User: How does this nanobody sit on the spore protease YyaC from Syntrophomonadaceae?

Target: MIIVEKHYRQAEAKDALIEALHSNLNLLEREPLFLCIGTDRNILDCFGPLAGTMIREQSPELLVFGSLEHPLHGKNLRQKLKMIKNDHSSGIEIAIDASVGREEELGIIKFRHGPLFPGKALGKRLPAVGEFSIIAMVGIKPEVRNWNSLGQGSITAVYHMARLLADAIVEWNEYRVSSSS

Starting design: EVQLVESGGGLVQPGGSLRLSCAASGFSLKDVLFIGWVRRAPGKGEELVAKIVPFKGRTSYADSVKGRFTISADISKNTAYLQMNSLRVEDTAVYYCARIRFGPDDSGYRYDYWGQGTLVTVSS

Modelled complex:
């Protein structure tokens, strides 16, 4: 299921993400729909909305759902997905979200085949999201809920991971639209 | 029929310069995402020294050559170049032009080679 995974500080991380997007999405010739999941209420949950905002600012023509001003979160996800599928029935869905894991995974961005399952850790019954998924490892399980100053190092990581991903998607899209003609 | 043909290698003294060329045929450089220069020295593995996105002209370099080497692409001539300045003995290697891909993890780069490479020897 893993297409590529790179730590955001690796020199080639952006280019690896661009190549993975190109190799897996361009051949499908479907409009990409980026579904950025999260809220603006805490730093570890804002990765999706932050990335979504950065993408929209740089490439307003991309279809991006979920931003800091208009987040795509657990309370509105089901309704919004229904509307998106109705309006963009042929689009290819790419879900973007944060996750937590082992210490050695911190700072890794993963691009995968298959959906995300938001709310799983909270026991909620939310729909699966995306045909592809992009996951940023922003925290260490189970210490995410004890965010003292030692855990707050992730704010810098969240920003840089969001910037890296957004810049990769924007550059990939520039190639996608110029090569299609 | 797809080819990348390297040229411009040779013998040069430390501190000297060389310009390598990579002529592409059977495809257009505007249609590849990444192209670059890989070098192999005796007893050493492969090192990606420079990479370019021909569509945008965006470049990246290995730390070992940063500030000394410059990669460029001329889409109209379907050719990529590596300008190598301030050459050192440790730059001695066979240089290959390659289309660059990435593996699914941190295992490094994958390279598509279509030529025999060009030898660069730096010695006094």
């Amino acid at each position: 299921m893993i297409i590529v995974e790179k730590h955001y500080r690796q020199a080639e991380a952006k280019d690896a993400l661009i190549e993975a997007l190109h190799s897996n999405l361009n051949l499908l010739e479907r409009e990409p729909l980026f579904l950025c999941i999260g809220t603006d209420r805490n730093i570890l949950d804002c990765f999706g909305p932050l990335a979504g905002t950065m993408i929209r600012e740089q490439s307003p023509e991309l279809l991006v759902f979920g931003s800091l001003e208009h987040p795509l979160h657990g309370k509105n996800l089901r309704q919004k997905l229904k509307m998106i599928k109705n309006d963009h029935s042929s689009g290819i869905e790419i879900a973007i979200d944060a996750s937590v894991g082992r210490e050695e995974e911190l700072g890794i961005i993963k691009f995968r085949h298959g959906p995300l399952f938001p709310g799983k850790a909270l026991g909620k019954r939310l729909p699966a999201v995306g045909e592809f998924s992009i996951i940023a490892m922003v925290g260490i399980k189970p210490e995410v809920r004890n965010w003292n100053s030692l855990g707050q190092g992730s704010i810098t990581a969240v920003y840089h991971m969001a910037r890296l991903l957004a810049d990769a998607i924007v550059e990939w899209n520039e190639y996608r639209v110029s090569s299609s003609s | 029929e797809v080819q990348l043909v390297e040229s411009g290698g040779g013998l040069v003294q430390p501190g000297g310069s060389l310009r390598l060329s990579c002529a592409a045929s059977g495809f257009s450089l505007k249609d590849v995402l990444f192209i670059g220069w890989v070098r192999r020295a005796p007893g050493k593995g492969e090192e990606l020294v420079a990479k370019i996105v021909p569509f945008k002209g965006r470049t990246s370099y290995a730390d070992s050559v940063k500030g000394r080497f410059t990669i460029s692409a001329d889409i109209s001539k379907n050719t990529a170049y590596l300008q190598m300045n301030s050459l050192r003995v440790e730059d001695t290697a066979v240089y290959y032009c390659a289309r660059i891909r990435f593996g699914p993890d941190d295992s490094g780069y994958r390279y598509d080679y279509w030529g025999q490479g060009t030898l660069v020897t730096v010695s006094s």

Reply: Every structure and outcome here is computed, and none is measured. Numbering is sequential along each chain.

The nanobody sits mainly on the target's helices. In CDR1, Leu33 rests against target Ile18, Glu19, His22 and Tyr175, and Phe34 against target Asp15. In CDR2, Phe55 covers target Glu174 and Tyr175, while Lys51, Lys56 and Arg58 form salt bridges to acidic side chains. In CDR3, Phe102 lies across target Glu12, Asp15, Ala16 and Glu19.

User: True or false: swapping binder Val32 to Ile and Gly103 to Leu gives weaker predicted binding than the start.

Reply: False; predicted binding is roughly equal. Ile32 grazes target Tyr175 as valine does, and Leu103 finds no lasting partner where glycine brushes target Val4. Binder Pro104 and Asp105 lose backbone hydrogen bonds to target Glu5 and Lys6, at no apparent net cost. Neither swap is kept.

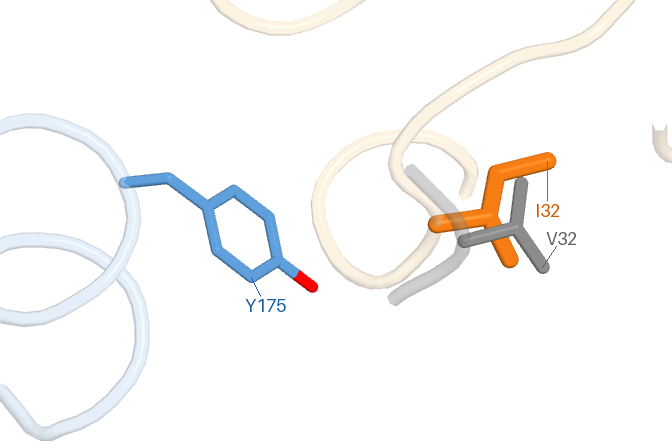
Val32 to Ile beside target Tyr175, with the old side chain gray, the new one orange and the target blue. The close-ups each come from a single predicted structure, whose polar contacts are dashed; the text goes by what most predictions agree on, which may be fewer bonds.

User: Is binder Asp106 to Phe a favourable swap?

Reply: Yes, it is predicted to be highly favourable, and this becomes the best design so far. Aspartate only skims target Glu5, Lys6 and Gln10. Phenylalanine nestles against target Ile3, Val4, Ala16, Glu19 and Ala20, with a backbone hydrogen bond to Lys6. Covering this largely nonpolar patch between strand and helix probably outweighs the backbone bonds lost at binder Pro104 and Asp105.

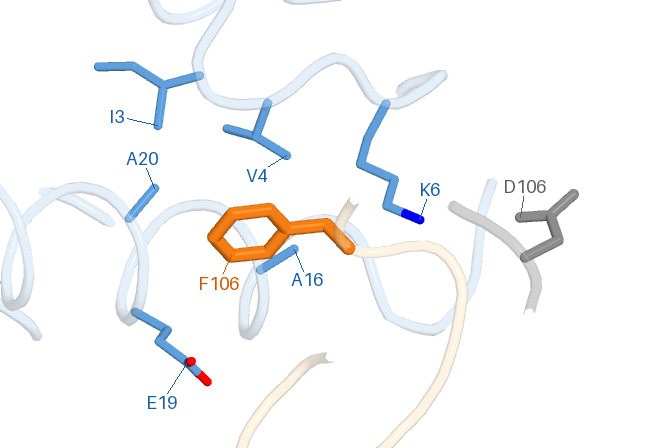
Asp106 to Phe among target Ile3, Val4, Lys6, Ala16, Glu19 and Ala20, with the old binder overlaid on the new pose.

User: Would binder Val32 to Ile alone bind weaker or stronger than the best design so far?

Reply: Probably neither; the predictions are about level. Binder Phe55 regains contact with target Tyr175, but the extra methyl group still leaves position 32 at that ring's fringe. Valine stays.

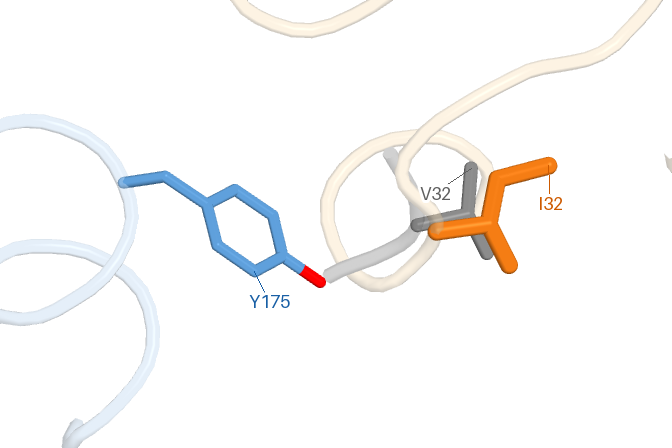
Val32 to Ile next to target Tyr175.

User: Does binder Ile100 to Val improve or worsen binding?

Reply: It improves predicted binding, and the swap is kept. Neither residue touches the target consistently. Elsewhere, binder Phe55 gains contact with target Tyr175, binder Lys56 comes off target Glu171, and binder Arg101 loses its packing and salt bridge with target Glu19. These contacts do not explain the gain.

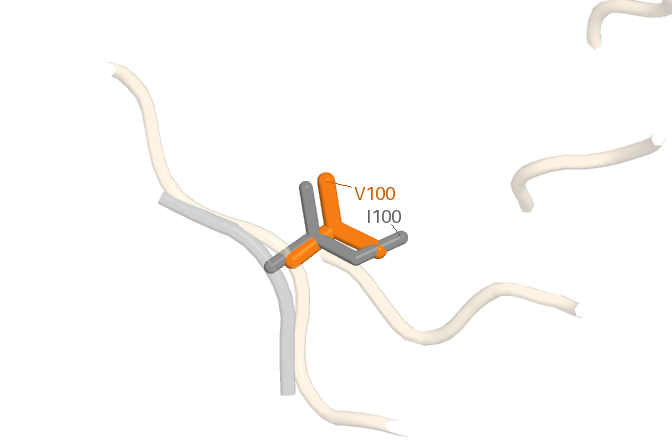
Ile100 to Val, with no target residue near enough to draw.

User: Suppose the binder takes Phe106 to Ile. What happens?

Reply: Binding is expected to weaken greatly, so phenylalanine stays. Isoleucine makes backbone hydrogen bonds to target Lys6 and Gln10 and leans on target Ile108, but leaves the patch around Val4 and Ala16. Being hydrophobic seems insufficient here: a shorter, branched side chain may lack the ring's reach.

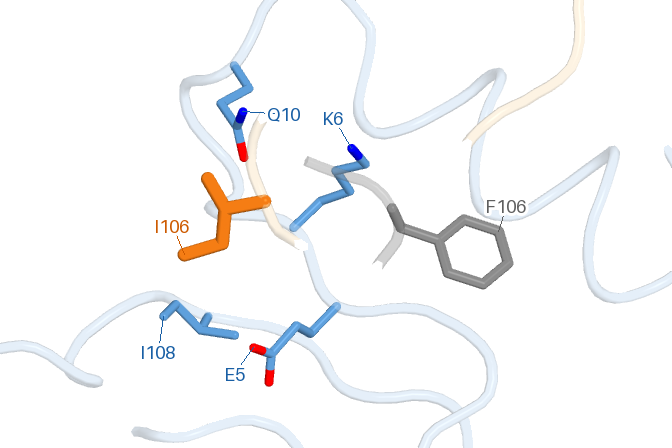
Phe106 to Ile near target Glu5, Lys6, Gln10 and Ile108, with the old binder overlaid on the new pose.

User: True or false: the design with binder Phe34 to Arg binds less tightly than the best design so far.

Reply: True, it is predicted to bind less tightly, and is dropped. Arginine still lies against target Asp15 and adds a salt bridge to target Glu19. Pairing charges means stripping water from them, so the bridge may not repay the loss of the phenyl ring.

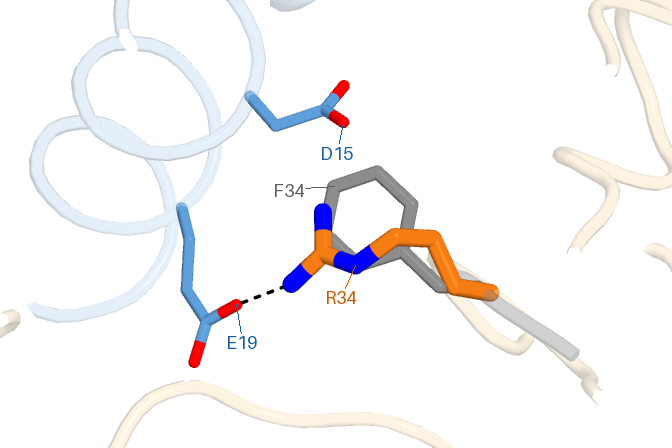
Phe34 to Arg beside target Asp15 and Glu19.

User: Are binder Phe34 to His and Arg101 to Tyr favourable together?

Reply: No, the prediction is strongly unfavourable, and neither is kept. His34 preserves the contact with target Asp15, and Tyr101, like arginine, only brushes target Glu19. Histidine is smaller and more polar than phenylalanine, and tyrosine removes a positive charge near an acidic surface, but the contacts single out neither swap.

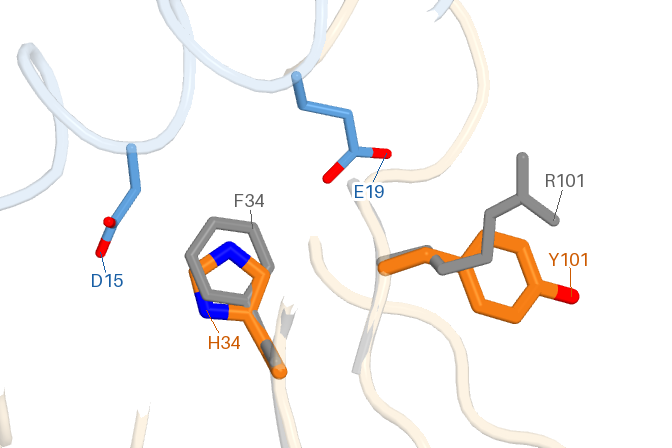
Phe34 to His and Arg101 to Tyr near target Asp15 and Glu19.

User: Would binder Lys30 to Phe make binding weaker or stronger?

Reply: Much weaker, by prediction, so lysine stays. It sits at the rim, just reaching target Tyr175 and Ser178. With phenylalanine the nanobody shifts: the new ring meets target Gly74, and binder Phe55 comes off target Glu174. The ring may favour a competing placement that suits the other loops less well.

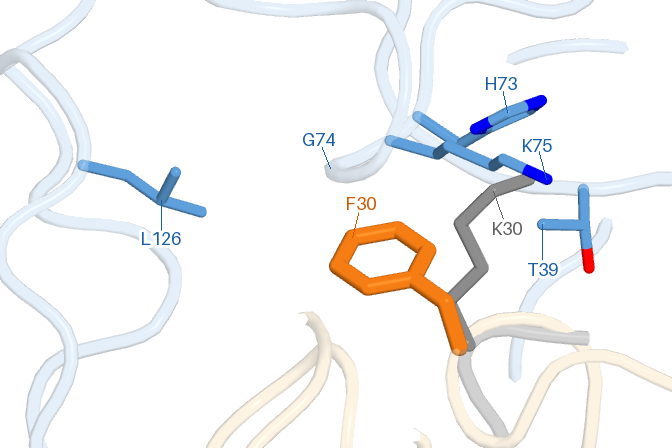
Lys30 to Phe near target His73, Gly74 and Lys75, with the old binder overlaid on the new pose.

User: Does binder Phe106 to Asp improve or worsen binding?

Reply: It sharply worsens modelled binding and is set aside. Aspartate keeps the backbone hydrogen bond to target Lys6 but gives up all the ring's packing. As with isoleucine, this suggests that the nonpolar contact matters more than that bond.

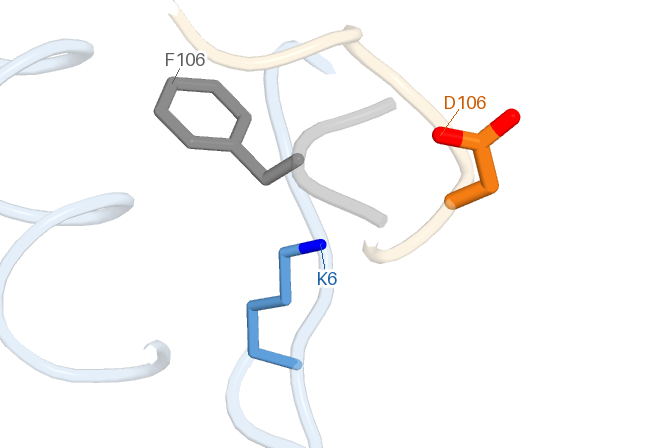
Phe106 to Asp beside target Lys6, with the old binder overlaid on the new pose.

User: Suppose Phe102 to Asn goes into the binder. What follows?

Reply: Predicted binding falls steeply, so phenylalanine stays. Its ring spans target Glu12, Asp15, Ala16 and Glu19, and its residue also makes a backbone hydrogen bond to Glu19. The asparagine design cannot be placed reliably, so its contacts are unknown; a small amide probably cannot cover those helical turns.

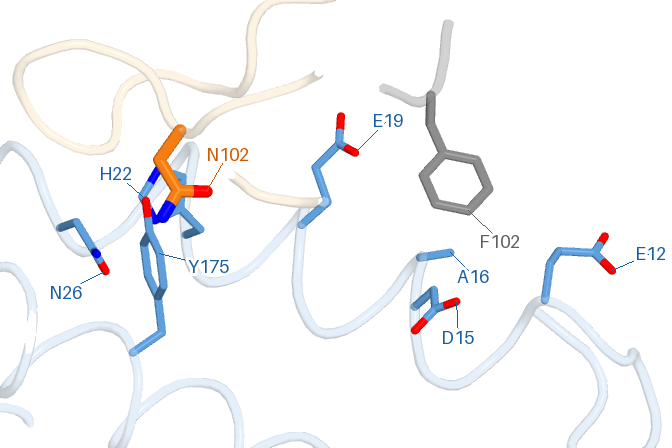
Phe102 to Asn, overlaid on the earlier pose, near target Glu12, Asp15, Ala16 and Glu19.

User: True or false: binder Arg58 to Asn loosens binding relative to the best design so far.

Reply: True, by a large predicted margin, and arginine stays. It forms salt bridges to target Asp15 and Glu171 and lies along target Lys14 despite their like charges. No dependable placement emerges with asparagine, which presumably lacks the length and charge to link both acids.

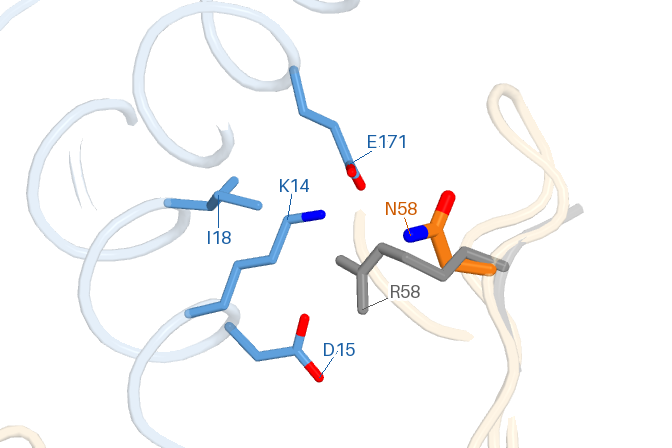
Arg58 to Asn, overlaid on the earlier pose, near target Lys14, Asp15, Ile18 and Glu171.

User: Is combining binder Phe34 to Asn with Phe106 to Trp favourable?

Reply: No, it is predicted to be very unfavourable, and both swaps are dropped. The phenylalanines cover target Asp15 and the patch around target Val4, whereas the new design has no trustworthy docked position. Asparagine may be too small or tryptophan too bulky, but their effects cannot be separated.

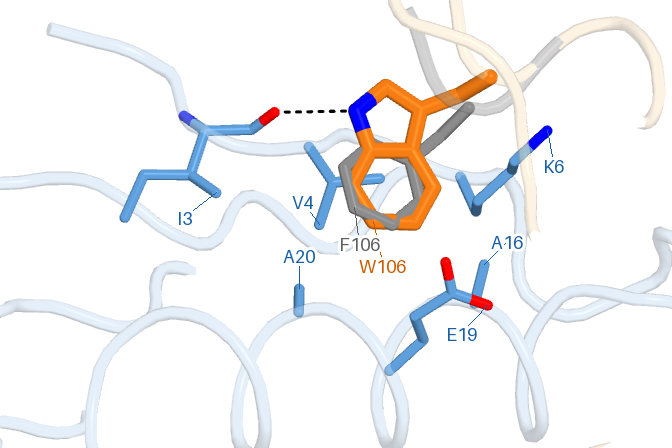
Phe106 to Trp among target Ile3, Val4, Lys6, Ala16, Glu19 and Ala20.

User: Would a binder with Asp31 to Asn and Val53 to Phe bind weaker or stronger?

Reply: Stronger, by prediction, making this the best design so far. Asn31 keeps the backbone hydrogen bond to target Tyr175, and Phe53 presses on that tyrosine, where valine only grazes target Glu171. Binder Val32 gains a backbone hydrogen bond to target Tyr175, binder Lys51 a salt bridge to target Glu12, and binder Lys56 contact with target Glu171. Aromatic packing and one less negative charge could each help; neither swap is tested alone.

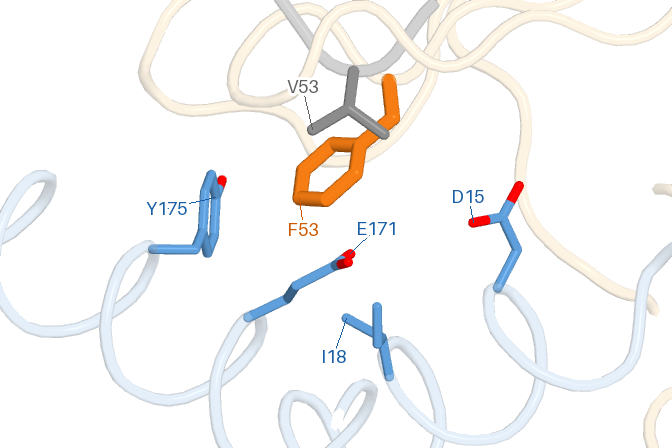
Val53 to Phe near target Asp15, Ile18, Glu171 and Tyr175.

User: Does binder Arg101 to Asn improve or worsen binding?

Reply: It greatly worsens predicted binding and is not kept. Arginine only skims target Glu19, yet with asparagine the nanobody's placement becomes uncertain. So light a contact does not explain the loss; charge attraction or the shape of CDR3 may be involved.

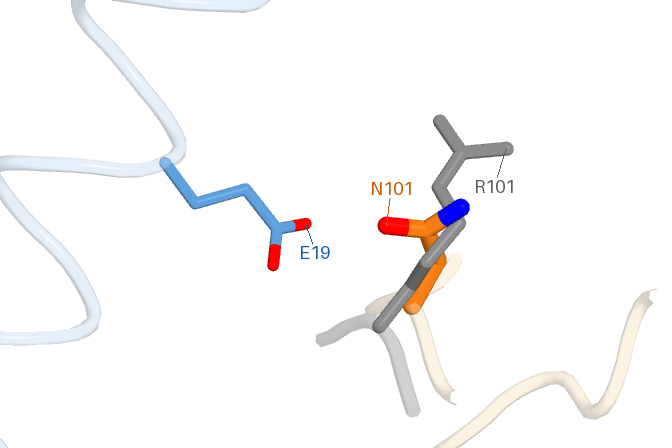
Arg101 to Asn, overlaid on the earlier pose, beside target Glu19.

User: Suppose the binder carries Leu33 to Tyr. What happens?

Reply: Binding is expected to weaken severely, so leucine stays. It fits among target Glu19, His22 and Tyr175, while the tyrosine design yields no reliable arrangement. A longer, rigid ring with a hydroxyl may crowd that space.

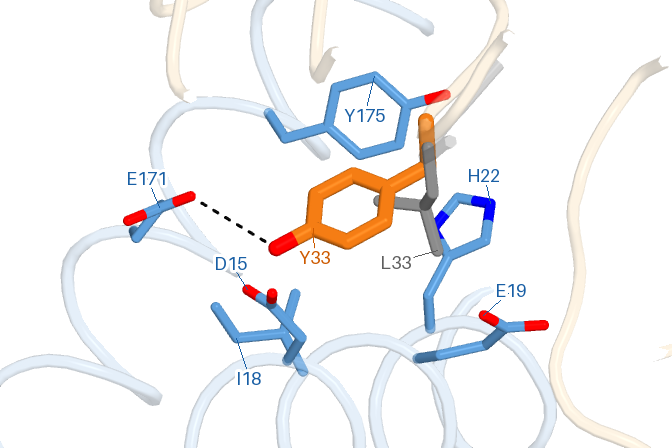
Leu33 to Tyr near target Ile18, Glu19, His22 and Tyr175.

User: Which design is best overall, and what does this target want?

Reply: The best carries binder Asp31 to Asn, Val53 to Phe, Ile100 to Val and Asp106 to Phe, and is predicted to bind far better than the start.

Final design: EVQLVESGGGLVQPGGSLRLSCAASGFSLKNVLFIGWVRRAPGKGEELVAKIFPFKGRTSYADSVKGRFTISADISKNTAYLQMNSLRVEDTAVYYCARVRFGPDFSGYRYDYWGQGTLVTVSS

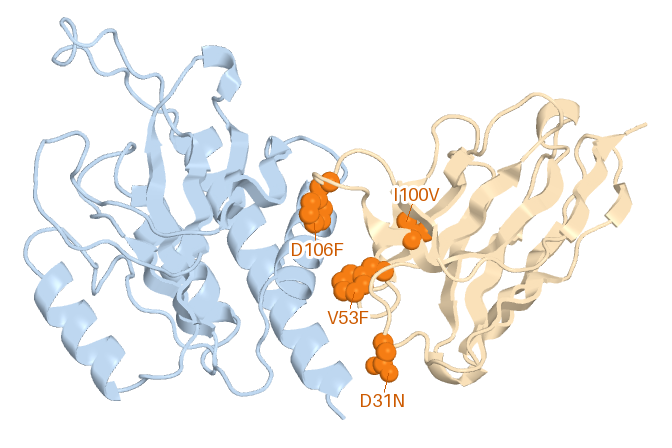
The whole final complex, with the target pale blue, the binder pale orange and side chains that differ from the start as orange spheres.

The predictions favour phenylalanine at binder position 106, covering the nonpolar patch between strand and helix, and at 102 and 34, along the helix bearing target Asp15 and Glu19. They also favour a long, positive side chain at binder 58, linking target Asp15 and Glu171, with binder Lys51 and Lys56 pairing with nearby acids. Around target Tyr175, the preferred arrangement uses binder Leu33, Phe53 and Phe55, plus backbone hydrogen bonds from Asn31 and Val32. Binder Lys30, Val100 and Arg101 are favoured despite little direct contact.

In the binder, the predictions argue against small polar replacements at 58, 101, 102 or 106, isoleucine at 106, aromatic rings at 30 or 33, and trading the ring at 34 for a salt bridge.